Substitutions in a minibinder against phosphopantetheine adenylyltransferase

The target is a phosphopantetheine adenylyltransferase from the Terrabacteria group: MKRALCPGTFDPVTNGHLDIIERAAGLFDELVVAVALSADKGSGPLFSLDERCQFIRNAVAHLPNVSVEPFDTLLVDLAQRLDAHVIIKGLRAVTDFEREFQMAQLNYRLDPDIETMFIMSIPEYAYLSSSAVKEIAKHGGDVRGLVPDEVCQALAERLKRPR

The starting design is a 69-residue minibinder: DEDEEEVARALAYLAKKGKDDPEEIEEVRKQIRRFLRIYYGSDEDELYERFVRKILPDLSEEEIERFIR

Modelled complex:
């Protein structure tokens, strides 16, 4: 059984994330999308943990070998509990590789039986991030095609009321 | 952009695990300074000490000193 984890905050999930998730699901027997409880730097997540998990579950319902697991521990602790030996991350043009490299090194030091692997983003999503989506939506911009339709609707509703 | 908190948690765990091993302490010190350079643009000693104390609140003063020197 080859099981991998695809971790992130997913606030919200984007079509760039889903592209990576779907491609990873084709490479492993099972893929767990690991949704971090932790808040983003600054003001915290726009969507609750339950909302973030549900957006992903709905978006990957067509992938029978993908599940969604929230976590509030170290990612390697979750990997060990699930007997997963690979962490899969997307690599985009906007990715700070130095940050990803440090995290991969630390996870390897925490448990050398766990490998970090990267899947290159397709050009369409090379500059796509949850932060960019939120910024576009906050200013009334159209995010269709960048996120699932459900997420697009949720962003419109959540950002109607000034904070 | 979501990695800062996860890296900080990993550093805290490694520090607690290796607090009595000089080789592990030195490696964690290097990784904390690298983290601070990556995320904050500086690894000056004052910032370093504040960060160590922030992520390791459960360690005694003697244990904290092993990381700060």
């Amino acid at each position: 059984m080859k099981r991998a984890l695809c971790p992130g905050t997913f606030d919200p999930v984007t079509n760039g994330h889903l592209d990576i998730i779907e491609r990873a699901a084709g490479l492993f027997d099972e893929l767990v999308v690991a949704v971090a409880l932790s808040a983003d730097k600054g003001s915290g997540p726009l969507f609750s943990l339950d909302e973030r998990c549900q957006f992903i579950r709905n978006a990957v319902a067509h992938l029978p070998n993908v599940s969604v697991e929230p976590f509030d521990t170290l990612l390697v602790d979750l990997a060990q509990r699930l007997d997963a030996h690979v962490i899969i991350k997307g690599l985009r043009a906007v990715t700070d590789f130095e940050r990803e490299f440090q995290m991969a090194q630390l996870n390897y030091r925490l448990d050398p039986d766990i490998e970090t692997m990267f899947i290159m983003s397709i050009p369409e999503y090379a500059y796509l991030s949850s932060s960019a989506v939120k910024e576009i939506a906050k200013h009334g911009g159209d995010v269709r095609g960048l996120v699932p339709d459900e997420v697009c609707q949720a962003l419109a509703e959540r950002l109607k009321r000034p904070r | 952009d979501e990695d800062e908190e996860e890296v900080a948690r990993a550093l805290a765990y490694l520090a607690k695990k290796g607090k009595d091993d000089p080789e592990e302490i030195e490696e964690v010190r290097k990784q904390i300074r690298r983290f601070l350079r990556i995320y904050y643009g500086s690894d000056e000693d004052e910032l370093y000490e504040r960060f160590v104390r922030k992520i390791l609140p459960d360690l005694s003063e003697e244990e904290i000193e092993r990381f700060i020197r």

The binder meets the target with its first two helices. Helix 1 lies across the nonpolar target residues Leu74, Met103, Leu106 and Leu110, while helix 2 faces the more polar Glu98, Arg99, Gln102 and Arg109. All structures and binding effects here are computed, and none of these binders has been made or assayed. Each mutant is compared with the parent sequence, meaning the best design up to that point.

Mutant 1. Asp3Thr/Glu6Gln changes two acids in helix 1. Asp3 sits near the like charge of target Glu100, and Glu6 packs on target Met103. Predicted affinity increases sharply, and this becomes the parent sequence. Thr3 hydrogen-bonds to Glu100 and rests against target Arg99 and Met103. Gln6 contacts target Leu74 and Met103 and hydrogen-bonds to the backbone of target Thr73 and Leu75, while binder Glu2 gains a salt bridge to target Lys89. Relief of repulsion and the new hydrogen bonds probably both help, but their shares cannot be separated.

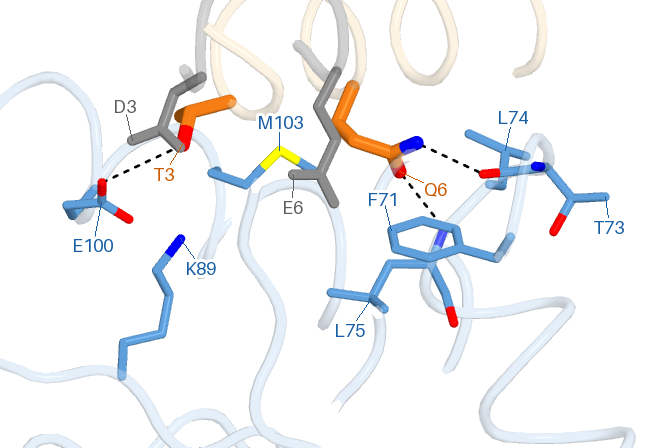
Asp3Thr/Glu6Gln near target Thr73, Leu75, Glu100 and Met103, with old side chains gray, new ones orange and target residues blue. Each close-up shows one of several predicted models, with close polar atoms joined by dashes; the text counts only contacts that most of the models share.

Mutant 2. Glu24Tyr replaces a helix 2 acid that forms a salt bridge with target Arg109. The mutant comes out behind in the prediction and is dropped. Tyr24 packs on the arginine but cannot balance its charge. Binder Glu27 takes up a salt bridge with Arg109, apparently without making good the loss.

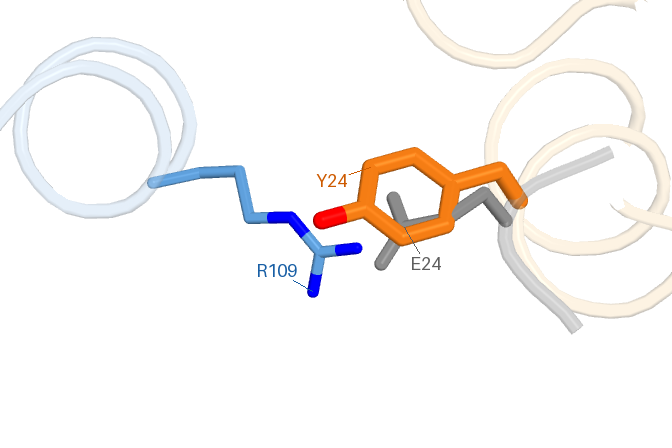
Glu24Tyr beside target Arg109.

Mutant 3. Glu2Phe alters a helix 1 residue that touches target Gly8 and Ala36, hydrogen-bonds to Thr9 and pairs with Lys89. Predicted affinity increases, and the substitution is carried forward. The ring nestles among target Pro7, Gly8, Ala36, Phe71 and Met103, and binder Asp1 gains a salt bridge to target Arg99. Filling this largely nonpolar pocket seems to be worth more than the polar bonds given up.

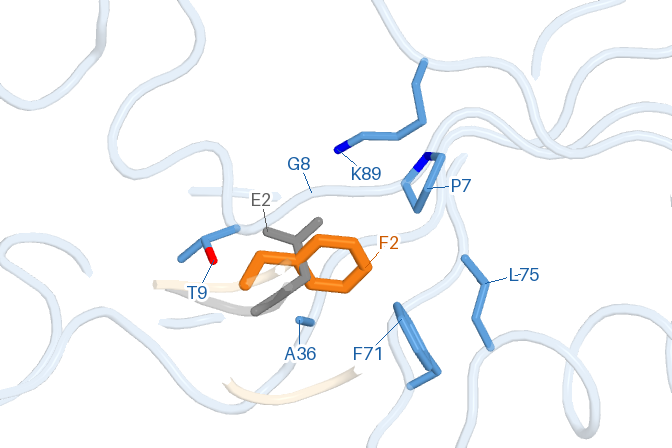
Glu2Phe among target Pro7, Gly8, Thr9, Ala36, Phe71 and Lys89.

Mutant 4. Glu5Lys/Arg34Ile changes both helices. Glu5 only grazes target Ser38 and Ala39, whereas Arg34 packs on target Gln102 and hydrogen-bonds to Gln105. Predicted affinity is essentially unchanged, so the parent sequence stays. Lys5 forms a salt bridge with target Asp40, and Ile34 keeps only a faint contact with Gln102. A gain and a loss may cancel, or both may be small.

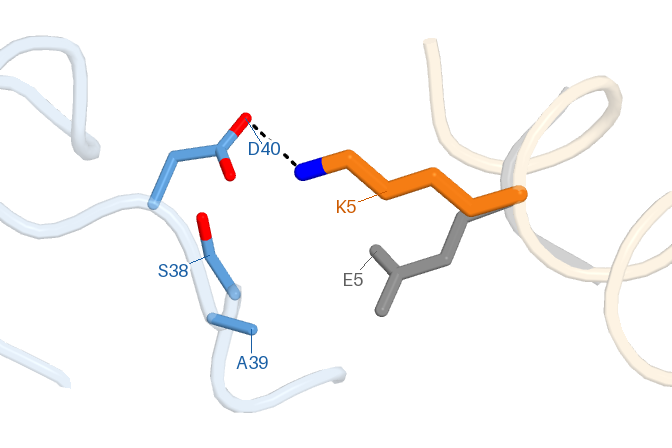
Glu5Lys beside target Ser38, Ala39 and Asp40.

Mutant 5. Arg34Leu alone replaces the same arginine, the partner of target Gln102 and Gln105. The mutant comes out level in the prediction and is not kept. Leucine still lies against Gln102 but cannot hydrogen-bond to Gln105, which suggests that this bond contributes little.

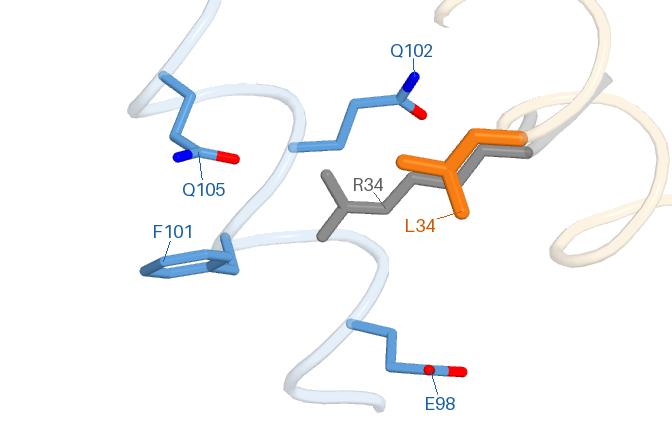
Arg34Leu near target Glu98, Phe101, Gln102 and Gln105.

Mutant 6. Phe2Trp/Ala10Phe enlarges two helix 1 side chains. Phe2 occupies the pocket by target Pro7 and Phe71, and Ala10 sits against target Leu106. Predicted affinity decreases steeply, and the pair is discarded. No reliable bound arrangement emerges, so there are no new contacts to read. Either ring could be too bulky for its space.

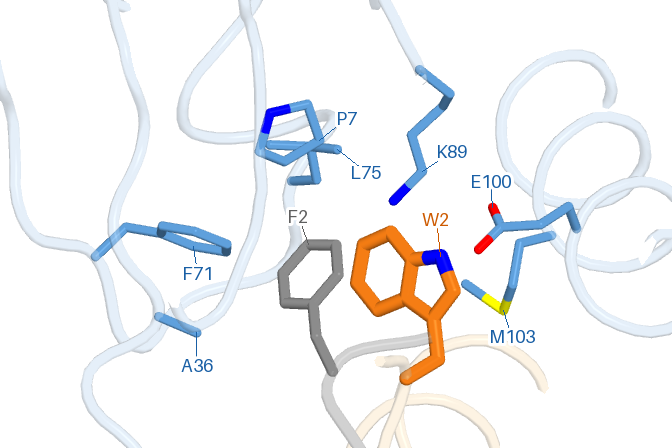
Phe2Trp among target Pro7, Ala36, Phe71 and Met103.

Mutant 7. In Thr3Ser/Gln31Glu, the original threonine touches target Arg99, Glu100 and Met103 and hydrogen-bonds to Glu100. Gln31, in helix 2, hydrogen-bonds to target Gln102, including through backbone, and packs on Leu106. Predicted affinity holds steady, and the parent sequence is retained. Ser3 keeps the Glu100 bond and the Met103 contact, and Glu31 reproduces the glutamine's contacts. The hydroxyl at position 3 probably matters more than the methyl group.

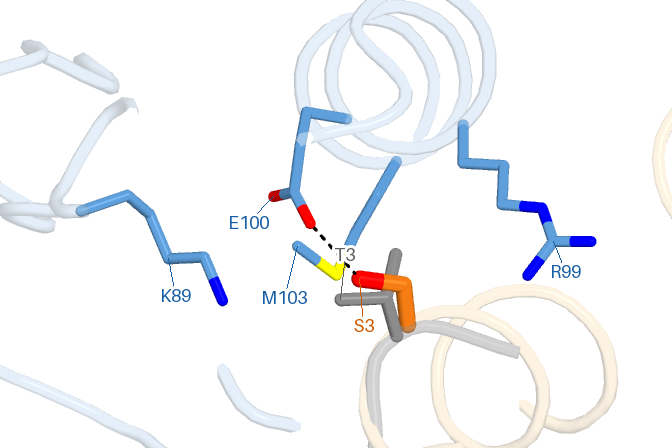
Thr3Ser near target Lys89, Arg99, Glu100 and Met103.

Mutant 8. Asp1Ala/Tyr13Phe trims the N-terminal partner of target Arg99 and a helix 1 tyrosine lying on target Leu74 and Leu110. This mutant falls far behind in the prediction and is set aside. Ala1 makes no lasting contact, while Phe13 still touches both leucines. The binder shifts on the target, losing the contacts of its Thr3 with target Glu100 and a salt bridge from its Arg9 to target Asp72. The contacts do not reveal which substitution causes the shift.

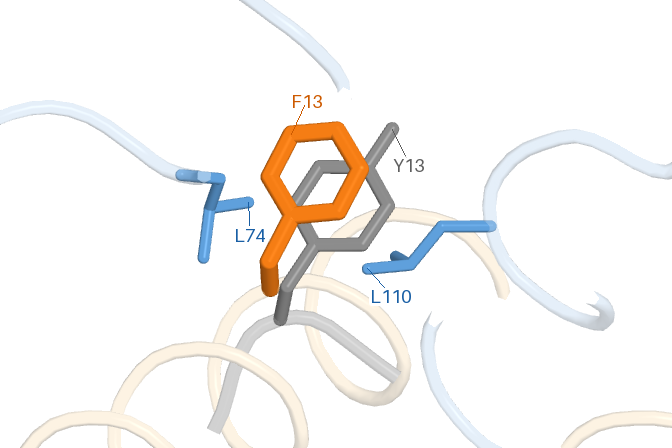
Tyr13Phe against target Leu74 and Leu110.

Mutant 9. Val7Thr/Lys17Arg changes two helix 1 residues. Val7 packs on target Gln102, Met103 and Leu106, and Lys17 has no stable partner on the target. The mutant comes out ahead in the prediction and becomes the parent sequence. Thr7 retains only the Gln102 contact. Arg17 rests on target Leu110 and hydrogen-bonds to the backbone of Arg109 and Leu110, and binder Leu14 now reaches target Leu106. Arginine's several donors suit the exposed carbonyls at a helix end, a plausible source of the gain, although neither substitution is tried alone.

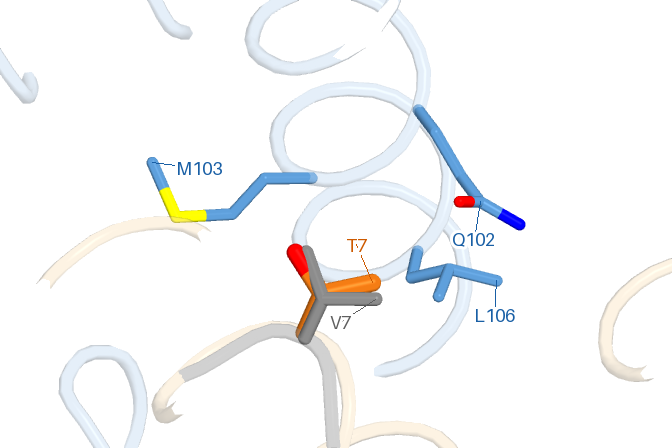
Val7Thr near target Gln102, Met103 and Leu106.

Mutant 10. Gln6Leu/Tyr39Gly replaces the glutamine bonded to the backbone of target Thr73 and Leu75, and a helix 2 tyrosine that leans on target Arg99. A large decrease in predicted affinity follows, and neither substitution is kept. The binder has no dependable placement. Leucine's side chain cannot hydrogen-bond, and glycine removes packing and tends to weaken helices, so either could be responsible.

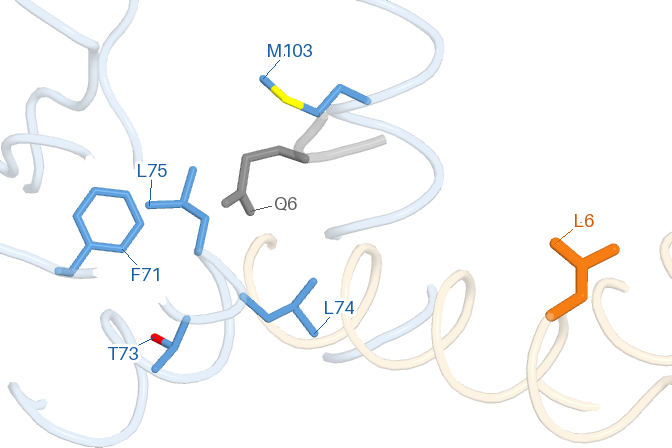
Gln6Leu near target Thr73, Leu74 and Leu75, with the mutant superimposed on the pose of the parent sequence.

Mutant 11. Gln31Glu, now alone, puts a charge on the residue that bonds to target Gln102 and touches Leu106. Predicted affinity hardly moves, and the parent sequence stands. Glu31 preserves these contacts, though binder Glu27 no longer packs on target Arg109. Amide and carboxylate can both accept a hydrogen bond, which may explain the tolerance.

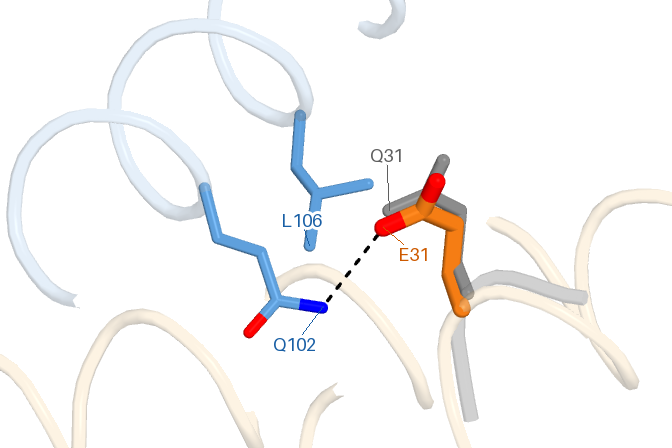
Gln31Glu beside target Gln102 and Leu106.

Mutant 12. Asp1Ser/Ile38Leu alters the acid paired with target Arg99 and a helix 2 residue packed on target Glu98, Arg99 and Gln102. The prediction puts it even with the parent sequence, which is retained. Ser1 finds no steady partner. Leu38 covers the same three residues and adds a hydrogen bond to Arg99 involving backbone, so the two isomers seem to fit similarly.

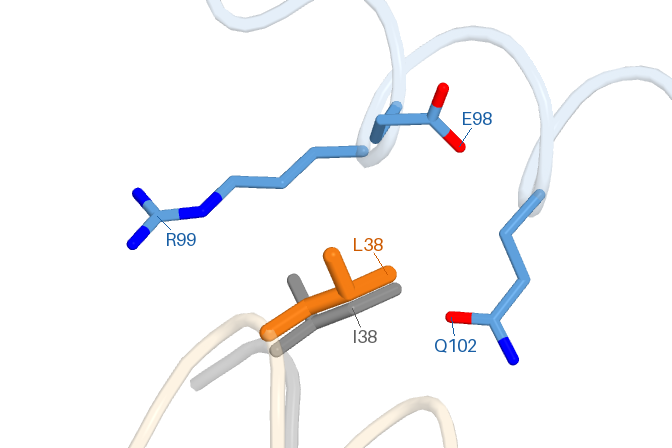
Ile38Leu against target Glu98, Arg99 and Gln102.

Mutant 13. Asp1Pro/Phe35Trp again replaces the partner of target Arg99, along with a helix 2 ring that just brushes target Gln102. Predicted affinity decreases, and the mutant is dropped. Pro1 grazes target Ala39, Trp35 packs on Gln102, and binder Gln6 loses its packing on target Leu75. The rigid proline or the larger ring may disturb the fit, but the contacts do not settle which.

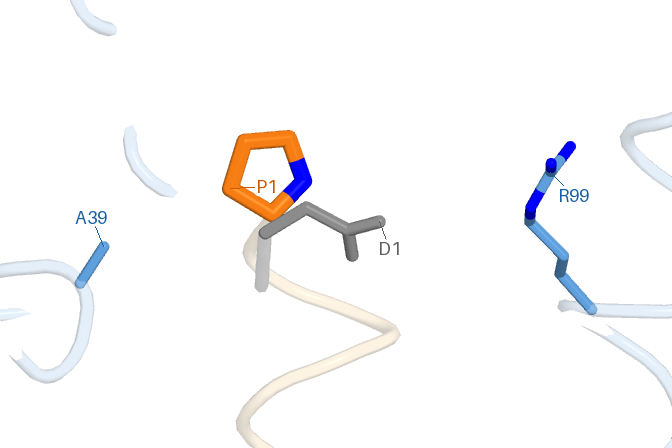
Asp1Pro near target Ala39 and Arg99.

Mutant 14. Asp1Ser by itself replaces the acid that pairs with target Arg99. Predicted affinity is about the same, and the parent sequence stays. Ser1 makes no persistent contact, so the salt bridge appears dispensable. This casts suspicion on Tyr13Phe in mutant 8, although alanine at position 1 is never tried alone.

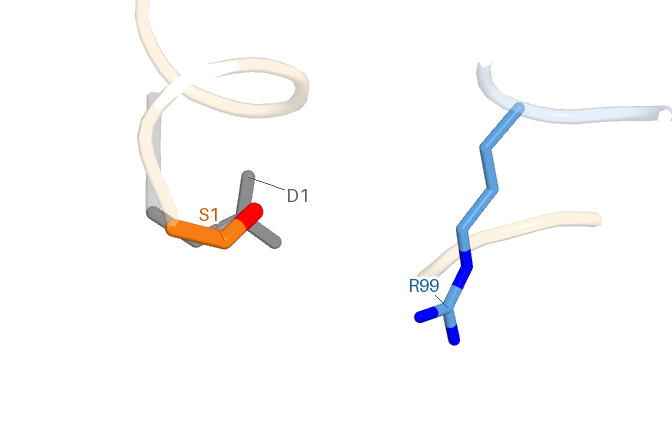
Asp1Ser near target Arg99.

Mutant 15. Ile38Leu/Glu44Ser changes the residue lying on target Glu98, Arg99 and Gln102, and a loop acid with no regular target contact. It comes out neither ahead nor behind in the prediction and is not adopted. Leu38 repeats the contacts seen in mutant 12, and Ser44 also lacks a partner, so the interface is probably little altered.

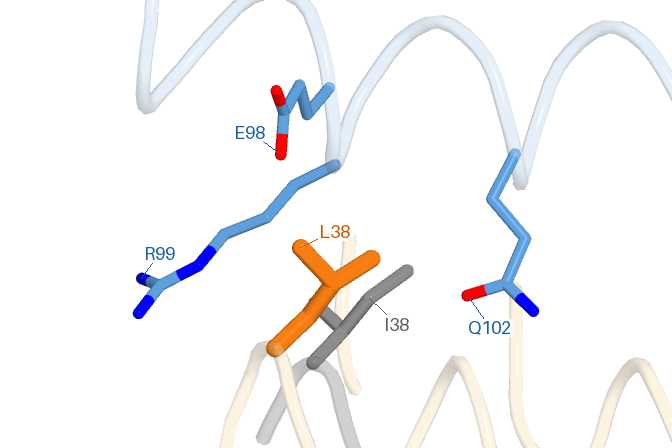
Ile38Leu with target Glu98, Arg99 and Gln102.

Mutant 16. Asp1Ser/Gln31Glu combines substitutions at the partner of target Arg99 and the partner of target Gln102 and Leu106. Predicted affinity shows no clear change, leaving the parent sequence in place. Ser1 stays unengaged and Glu31 keeps the glutamine's contacts, as each does singly.

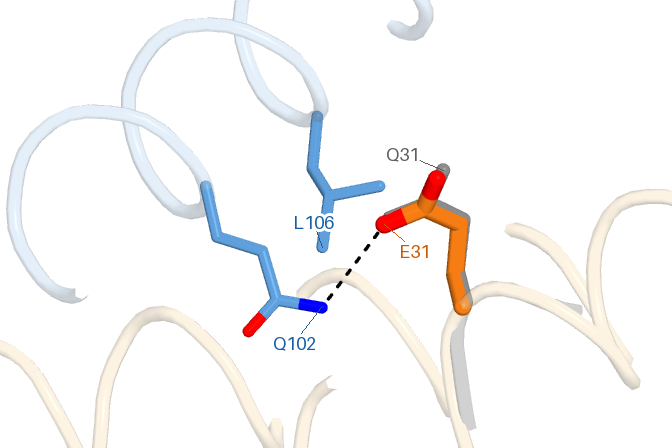
Gln31Glu next to target Gln102 and Leu106.

The best design overall is mutant 9, which carries Glu2Phe/Asp3Thr/Glu6Gln/Val7Thr/Lys17Arg. It comes out far ahead of the starting design in the prediction, and its interface is modelled with confidence.

Final sequence: DFTEEQTARALAYLAKRGKDDPEEIEEVRKQIRRFLRIYYGSDEDELYERFVRKILPDLSEEEIERFIR

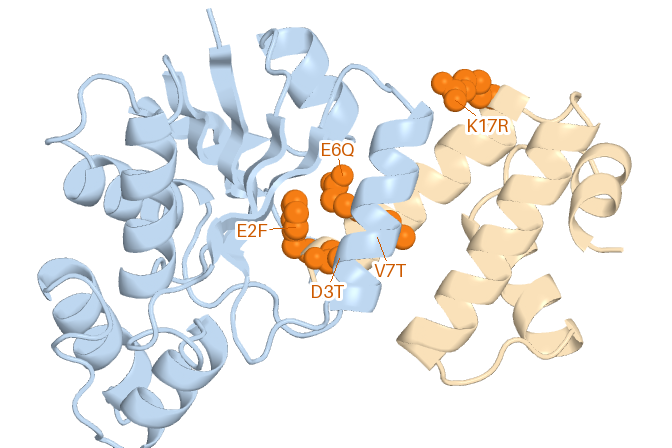
The final complex, with the target pale blue, the binder pale orange and the side chains that differ from the start as orange spheres.

Against this target, the predictions favor a helix 1 that combines nonpolar packing with well-placed hydrogen bonds. Binder position 2 suits phenylalanine, in the pocket by target Pro7, Ala36 and Phe71. Position 3 suits a small hydroxyl side chain facing target Glu100. Gln6 and Arg17, each introduced as part of a pair, reach the target backbone on either side of the patch covered by binder Ala10, Leu11, Tyr13 and Leu14. On helix 2, the predictions favor glutamate over tyrosine at position 24, opposite target Arg109. They tolerate serine at position 1, glutamine or glutamate at 31, arginine or leucine at 34, and isoleucine or leucine at 38.

The other cautions rest on paired substitutions. The predictions disfavor acids at both 3 and 6, larger rings at 2 and 10 together, and the joint loss of Gln6 and Tyr39. They also favor keeping Tyr13 and avoiding proline at 1 combined with tryptophan at 35.